The starting design was a 63-residue minibinder that laid two helices against its target, a DNA repair protein or possibly one domain of it.

Target: MKFNDFLKQHSLREKEILIEGIDEKFTIRQLSMLEQLEIMEKNGIEIQENKDDKISIDFIKKNSNFRKEIILKCLVAPKIDEKTFDNLNQEGLNIIAKVADEILKFTNEVPKQESKGD

Starting binder: SEEEKAYLRSLFASFSGYFESYREKVEYYRERGGGSSPAEEAMLEYMERYHRSFRRKVEKALQ

Helix 1 ran from target I55 and I60, past R67 and L104, to a loop bearing V110 and P111. Helix 2 covered target M33, L37 and M40, loop residues from I45 to I55, and F59. All structures and binding outcomes described here were computed, not measured. Each variant was built on the running best and compared with it, and residues belong to the binder unless marked as the target's.

## Variant 1: Y28K

Y28, late in helix 1, rested on target V110 and P111. The prediction flagged Y28K for a large affinity loss. No reliable pose emerged, perhaps because a flexible, charged chain could not reproduce tyrosine's fit on this nonpolar loop.

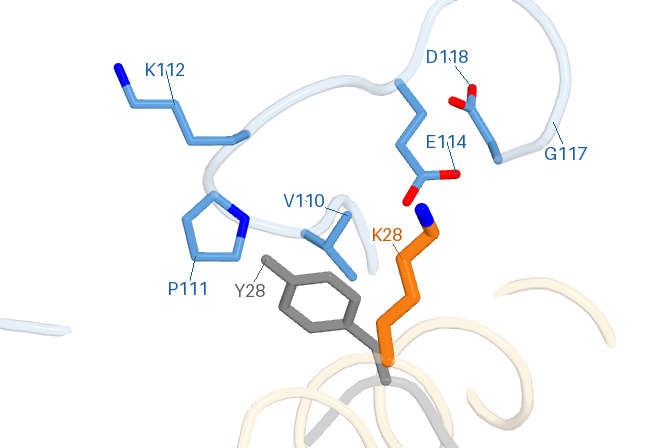
Y28K overlaid on the earlier pose near target V110 and P111, with the old side chain gray, the new one orange and target residues blue. Each close-up shows one of several predicted models, with close polar atoms joined by dashes; the description keeps to bonds found in a majority of the models.

## Variant 2: M43D

M43 in helix 2 lay against target M33, L37 and M40. Predicted binding strength for M43D was lower than for the running best. The binder could not be placed confidently; burying a short carboxylate among hydrophobic residues was probably costly.

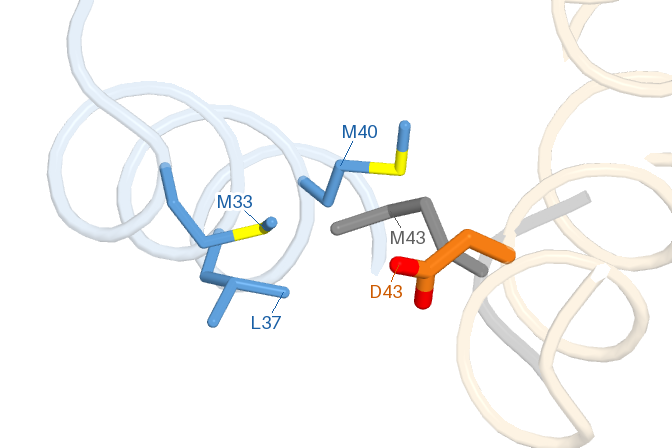
M43D beside target M33, L37 and M40.

## Variant 3: Y28R

Arginine next replaced the ring lying on target V110 and P111. The Y28R binder was predicted to underperform the running best by a wide margin. Its pose was uncertain, suggesting that even a flat guanidinium group was a poor substitute for tyrosine.

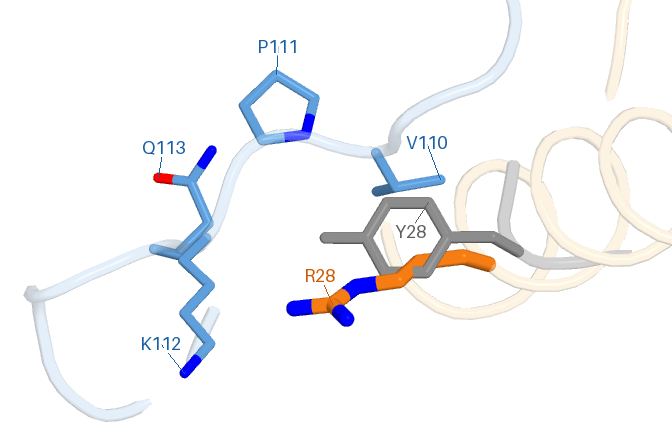
Y28R near target V110 and P111.

## Variant 4: S14R

S14 in helix 1 hydrogen-bonded to target R67 and D101. With S14R, the modelled association deteriorated. No dependable pose was found. Although arginine could in principle pair with target D101, it may have crowded the site and repelled target R67.

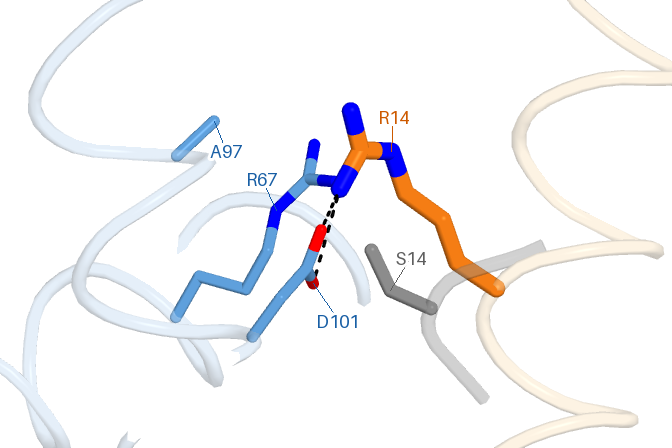
S14R with target R67, A97 and D101.

## Variant 5: S53Q

S53 in helix 2 had no lasting contact with the target. S53Q reinforced the predicted interaction and joined the running best. Glutamine lay against target I47 and Q48 and hydrogen-bonded to the latter's backbone. Its longer reach apparently outweighed a lost contact between E40 and target M33.

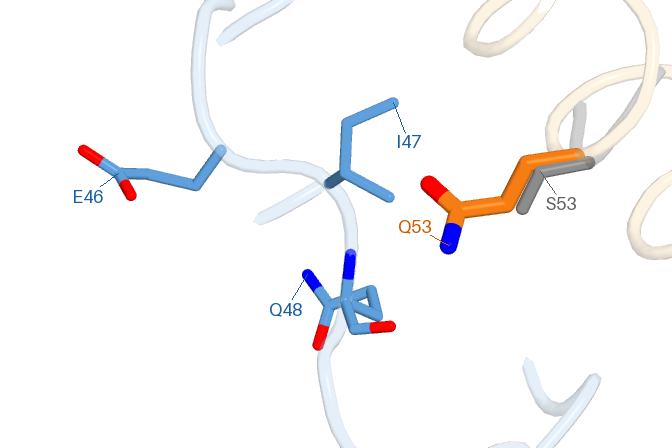
S53Q beside target E46, I47 and Q48.

## Variant 6: Y46H

Y46 in helix 2 touched target M40, I45 and I47 and hydrogen-bonded to the backbone of target I45 and E46. A loss of affinity was predicted for Y46H. Histidine kept only the bond to target I45 and the packing on I47, so its smaller ring probably covered too little of the site.

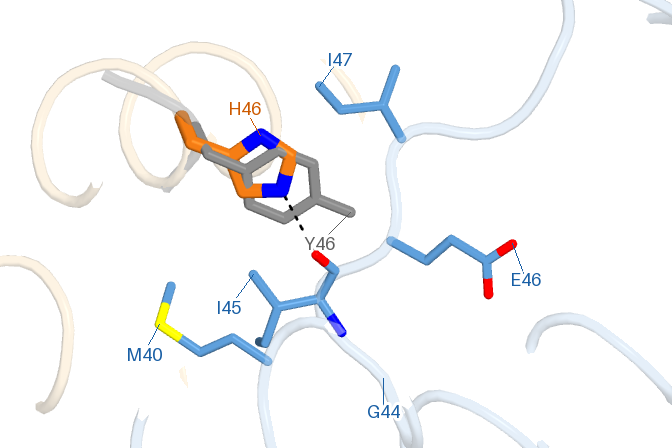
Y46H with target M40, I45, E46 and I47.

## Variant 7: L8R

L8, early in helix 1, leaned on target I55. Computed binding for L8R was weaker than for the running best. Arginine still reached that isoleucine, while helix 1 gained contacts and helix 2 lost some. Placing a charge beside a hydrophobic partner may have disturbed the binder's seating.

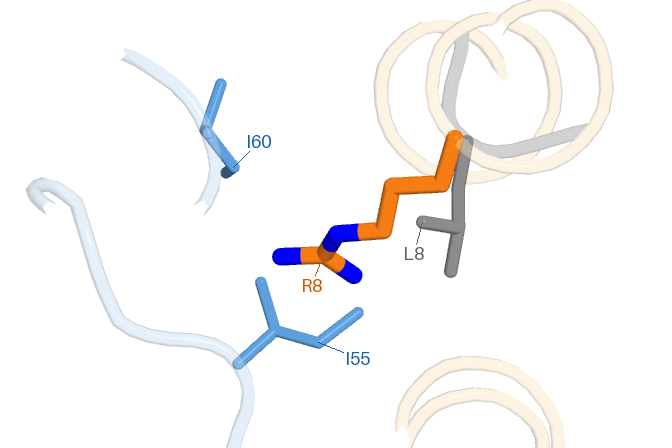
L8R near target I55 and I60.

## Variant 8: K57S

K57 in helix 2 stretched across target D53, I55 and F59 and hydrogen-bonded to the backbone of target D52 and K54. The K57S binder was expected to fall far short of the running best. Serine retained only the contact with target F59, presumably being too short to hold the loop as lysine's hydrocarbon stem and terminal amine had.

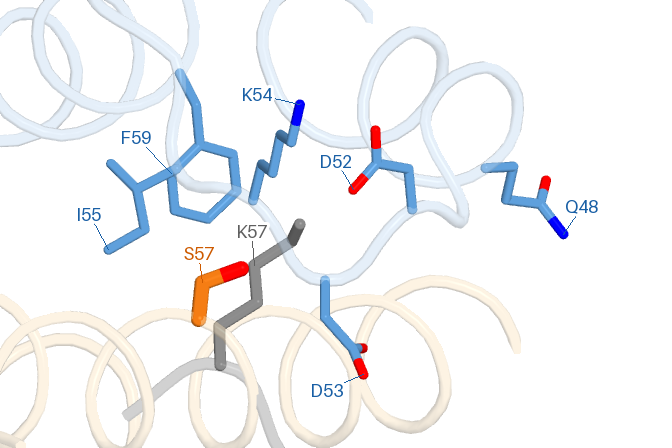
K57S with target F59 and the loop from D52 to I55.

## Variant 9: S14T

S14T added a methyl group to the side chain that hydrogen-bonded to target R67 and D101. The predicted association improved, and the mutation was carried forward with S53Q. Threonine preserved both bonds and also packed against target R67. That snugger fit likely outweighed the loss of a backbone hydrogen bond between Y18 and target N108.

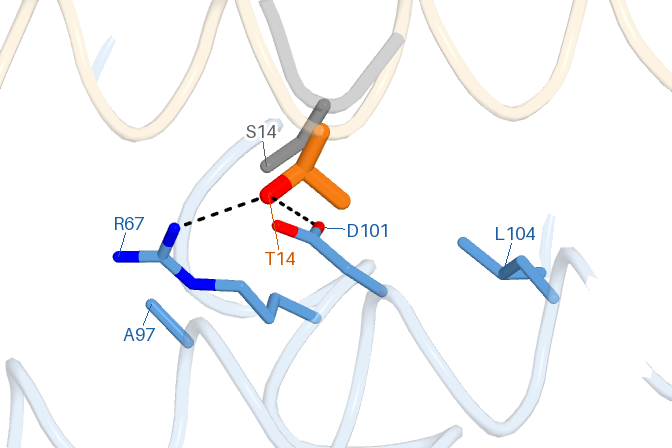
S14T with target R67, D101 and L104.

## Variant 10: Y28W

Y28W enlarged the aromatic group on target V110 and P111. It severely undermined the modelled interaction. Tryptophan still touched both residues, and new contacts appeared elsewhere, so the contacts did not explain the loss.

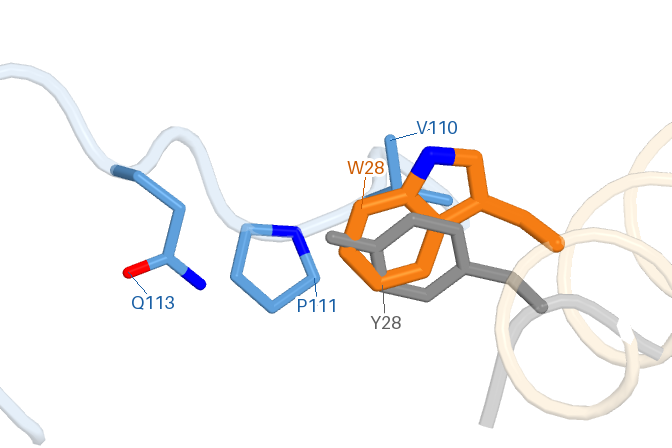
Y28W against target V110 and P111.

## Variant 11: L11Q

L11 in helix 1 sat against target N63. The prediction for L11Q was a steep drop in affinity. Glutamine only grazed target N63, S64 and R67; T14 lost its packing on target R67, and Y50 on target E46 and F59. Despite its polar neighbours, the position seemed to need nonpolar bulk.

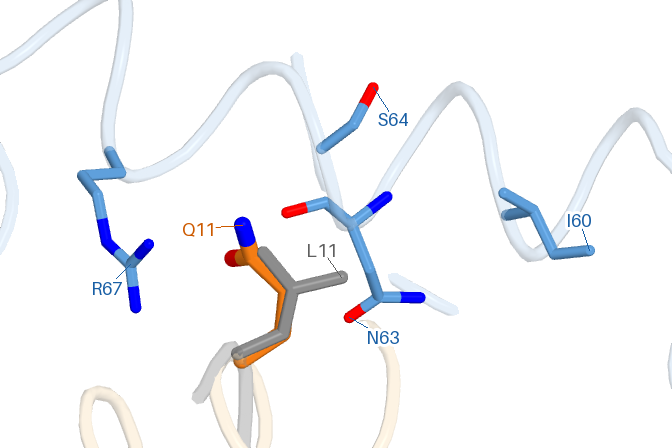
L11Q among target I60, N63, S64 and R67.

## Variant 12: R49F

R49 in helix 2 contacted target I47. Predicted binding strength for R49F was below that of the running best. Phenylalanine found no stable partner, Q53 lost its hold on target Q48, and K57 lost its bond to the backbone of target K54. A rigid ring perhaps could not follow the loop as arginine had.

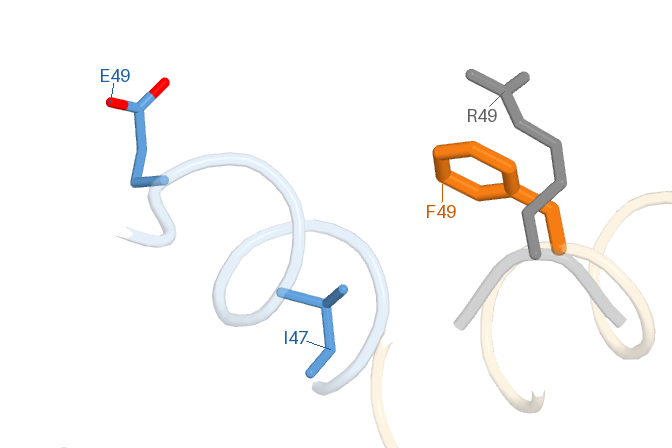
R49F near target I47 and E49.

## Variant 13: Q53P

Q53 packed against target I47 and Q48 and bonded to the latter's backbone. The Q53P binder was computed to trail the running best badly. It had no trustworthy pose. Proline lacks both glutamine's side-chain amide and a backbone NH, and probably distorted helix 2.

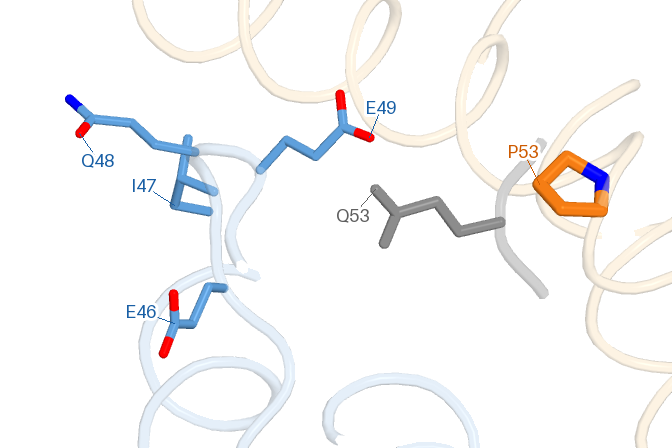
Q53P beside target I47 and Q48.

## Variant 14: Y28F

Y28F removed just the hydroxyl from the ring on target V110 and P111. The modelled association deteriorated sharply. The ring kept both contacts, but S10 lost a backbone hydrogen bond with target R67, and Y50 its packing on target E46 and F59. Taken with the lysine, arginine and tryptophan variants, this suggested that both ring shape and hydroxyl mattered.

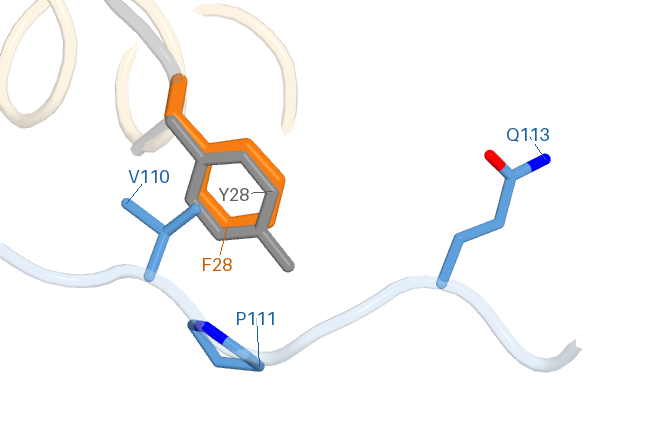
Y28F against target V110 and P111.

## Variant 15: L11V

L11V shortened the hydrophobic side chain resting on target N63. This weakened the predicted interaction. Valine still met that residue, but Y7 lost its hydrogen bond to target S64 and Y46 its bond to the backbone of target I45. The penalty was milder than glutamine's, consistent with suitable chemistry but insufficient size.

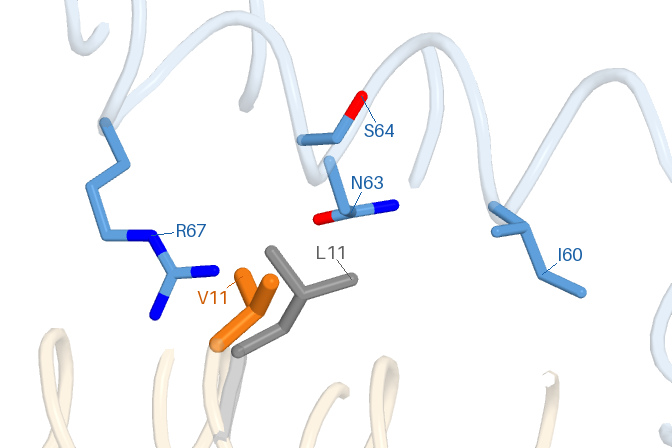
L11V among target I60, N63, S64 and R67.

## Variant 16: E4M

E4, near the start of helix 1, made no persistent target contact. An affinity gain was predicted for E4M, which joined S53Q and S14T in the running best. Methionine settled against target I60, likely extending the hydrophobic patch formed by Y7 and L8.

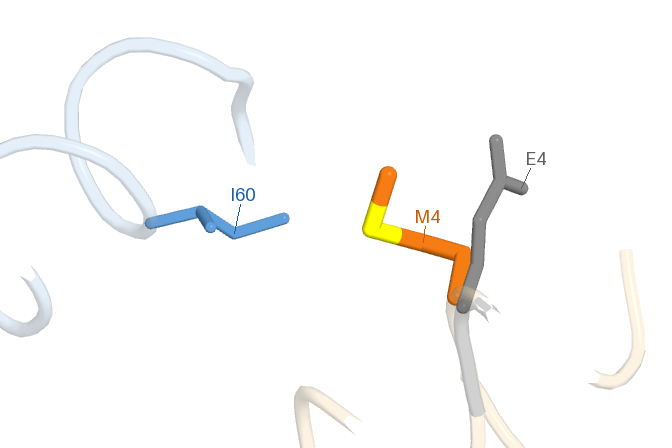
E4M beside target I60.

## Variant 17: Y18Q

Y18, midway along helix 1, packed against target Q36, F66 and L104 and hydrogen-bonded to Q36. Computed binding strength for Y18Q was far below that of the running best. The pose could not be established with confidence. Glutamine can form hydrogen bonds, but presumably could not fill the space left by the ring.

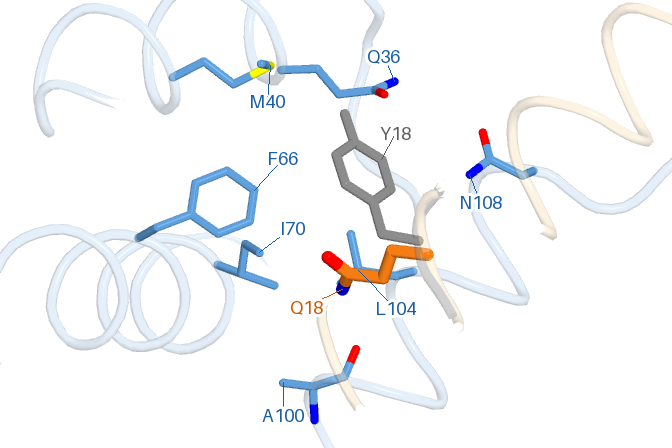
Y18Q overlaid on the earlier pose near target Q36, F66 and L104.

## Variant 18: L11Q

L11Q was tested again with M4 present, when L11 touched target N63, S64 and R67. The variant was predicted to bind much more weakly than the running best. Glutamine contacted target N63 and bonded to the backbone of target I60, which apparently did not repay the lost leucine packing.

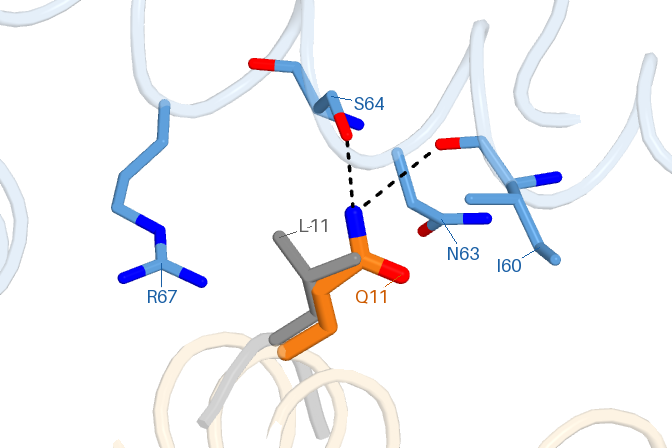
L11Q in the M4 background, with target I60, N63, S64 and R67.

## Variant 19: L11N

L11N put a shorter amide in place of the leucine touching target N63, S64 and R67. The predicted association worsened greatly. Asparagine hydrogen-bonded to target R67, but the packing vanished, and S10 and T14 each lost a bond to that arginine. The new polar group may have competed with its neighbours.

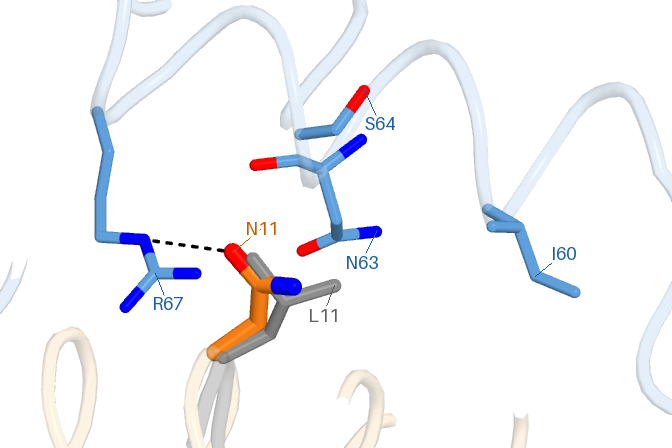
L11N among target I60, N63, S64 and R67.

## What the predictions favor

The best design combined E4M, S14T and S53Q. It had a confidently modelled interface and was predicted to bind far better than the start.

Final binder: SEEMKAYLRSLFATFSGYFESYREKVEYYRERGGGSSPAEEAMLEYMERYHRQFRRKVEKALQ

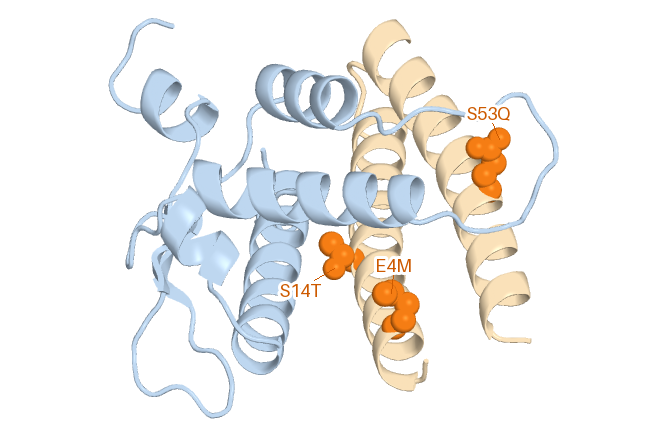
The final complex, with the target pale blue, the binder pale orange and the mutated side chains as orange spheres.

On helix 1, the predictions favor methionine at 4 and leucine at 8 for target I60 and I55, leucine at 11 against target N63, S64 and R67, and threonine's compact hydroxyl-bearing side chain at 14 for target R67 and D101. Tyrosine suits 18, against target Q36, F66 and L104, and 28, on target V110 and P111. In the final model Y28 also hydrogen-bonded to the backbone of target P111, a possible reason that other aromatics fell short.

On helix 2, they favor hydrophobic methionine at 43 for target L37 and M40, and tyrosine at 46 to combine packing with bonds to the target backbone. Long, flexible, polar-tipped side chains suit 49, 53 and 57, which line the target loop from I47 to I55.

The changes to avoid are charges at 8 and 43, amides at 11 and 18, arginine at 14, shorter side chains at 11, 46 and 57, phenylalanine at 49, proline at 53, and replacement of Y28. The predicted gains came from keeping these anchors and adding contacts where a side chain had left room or not yet reached the target.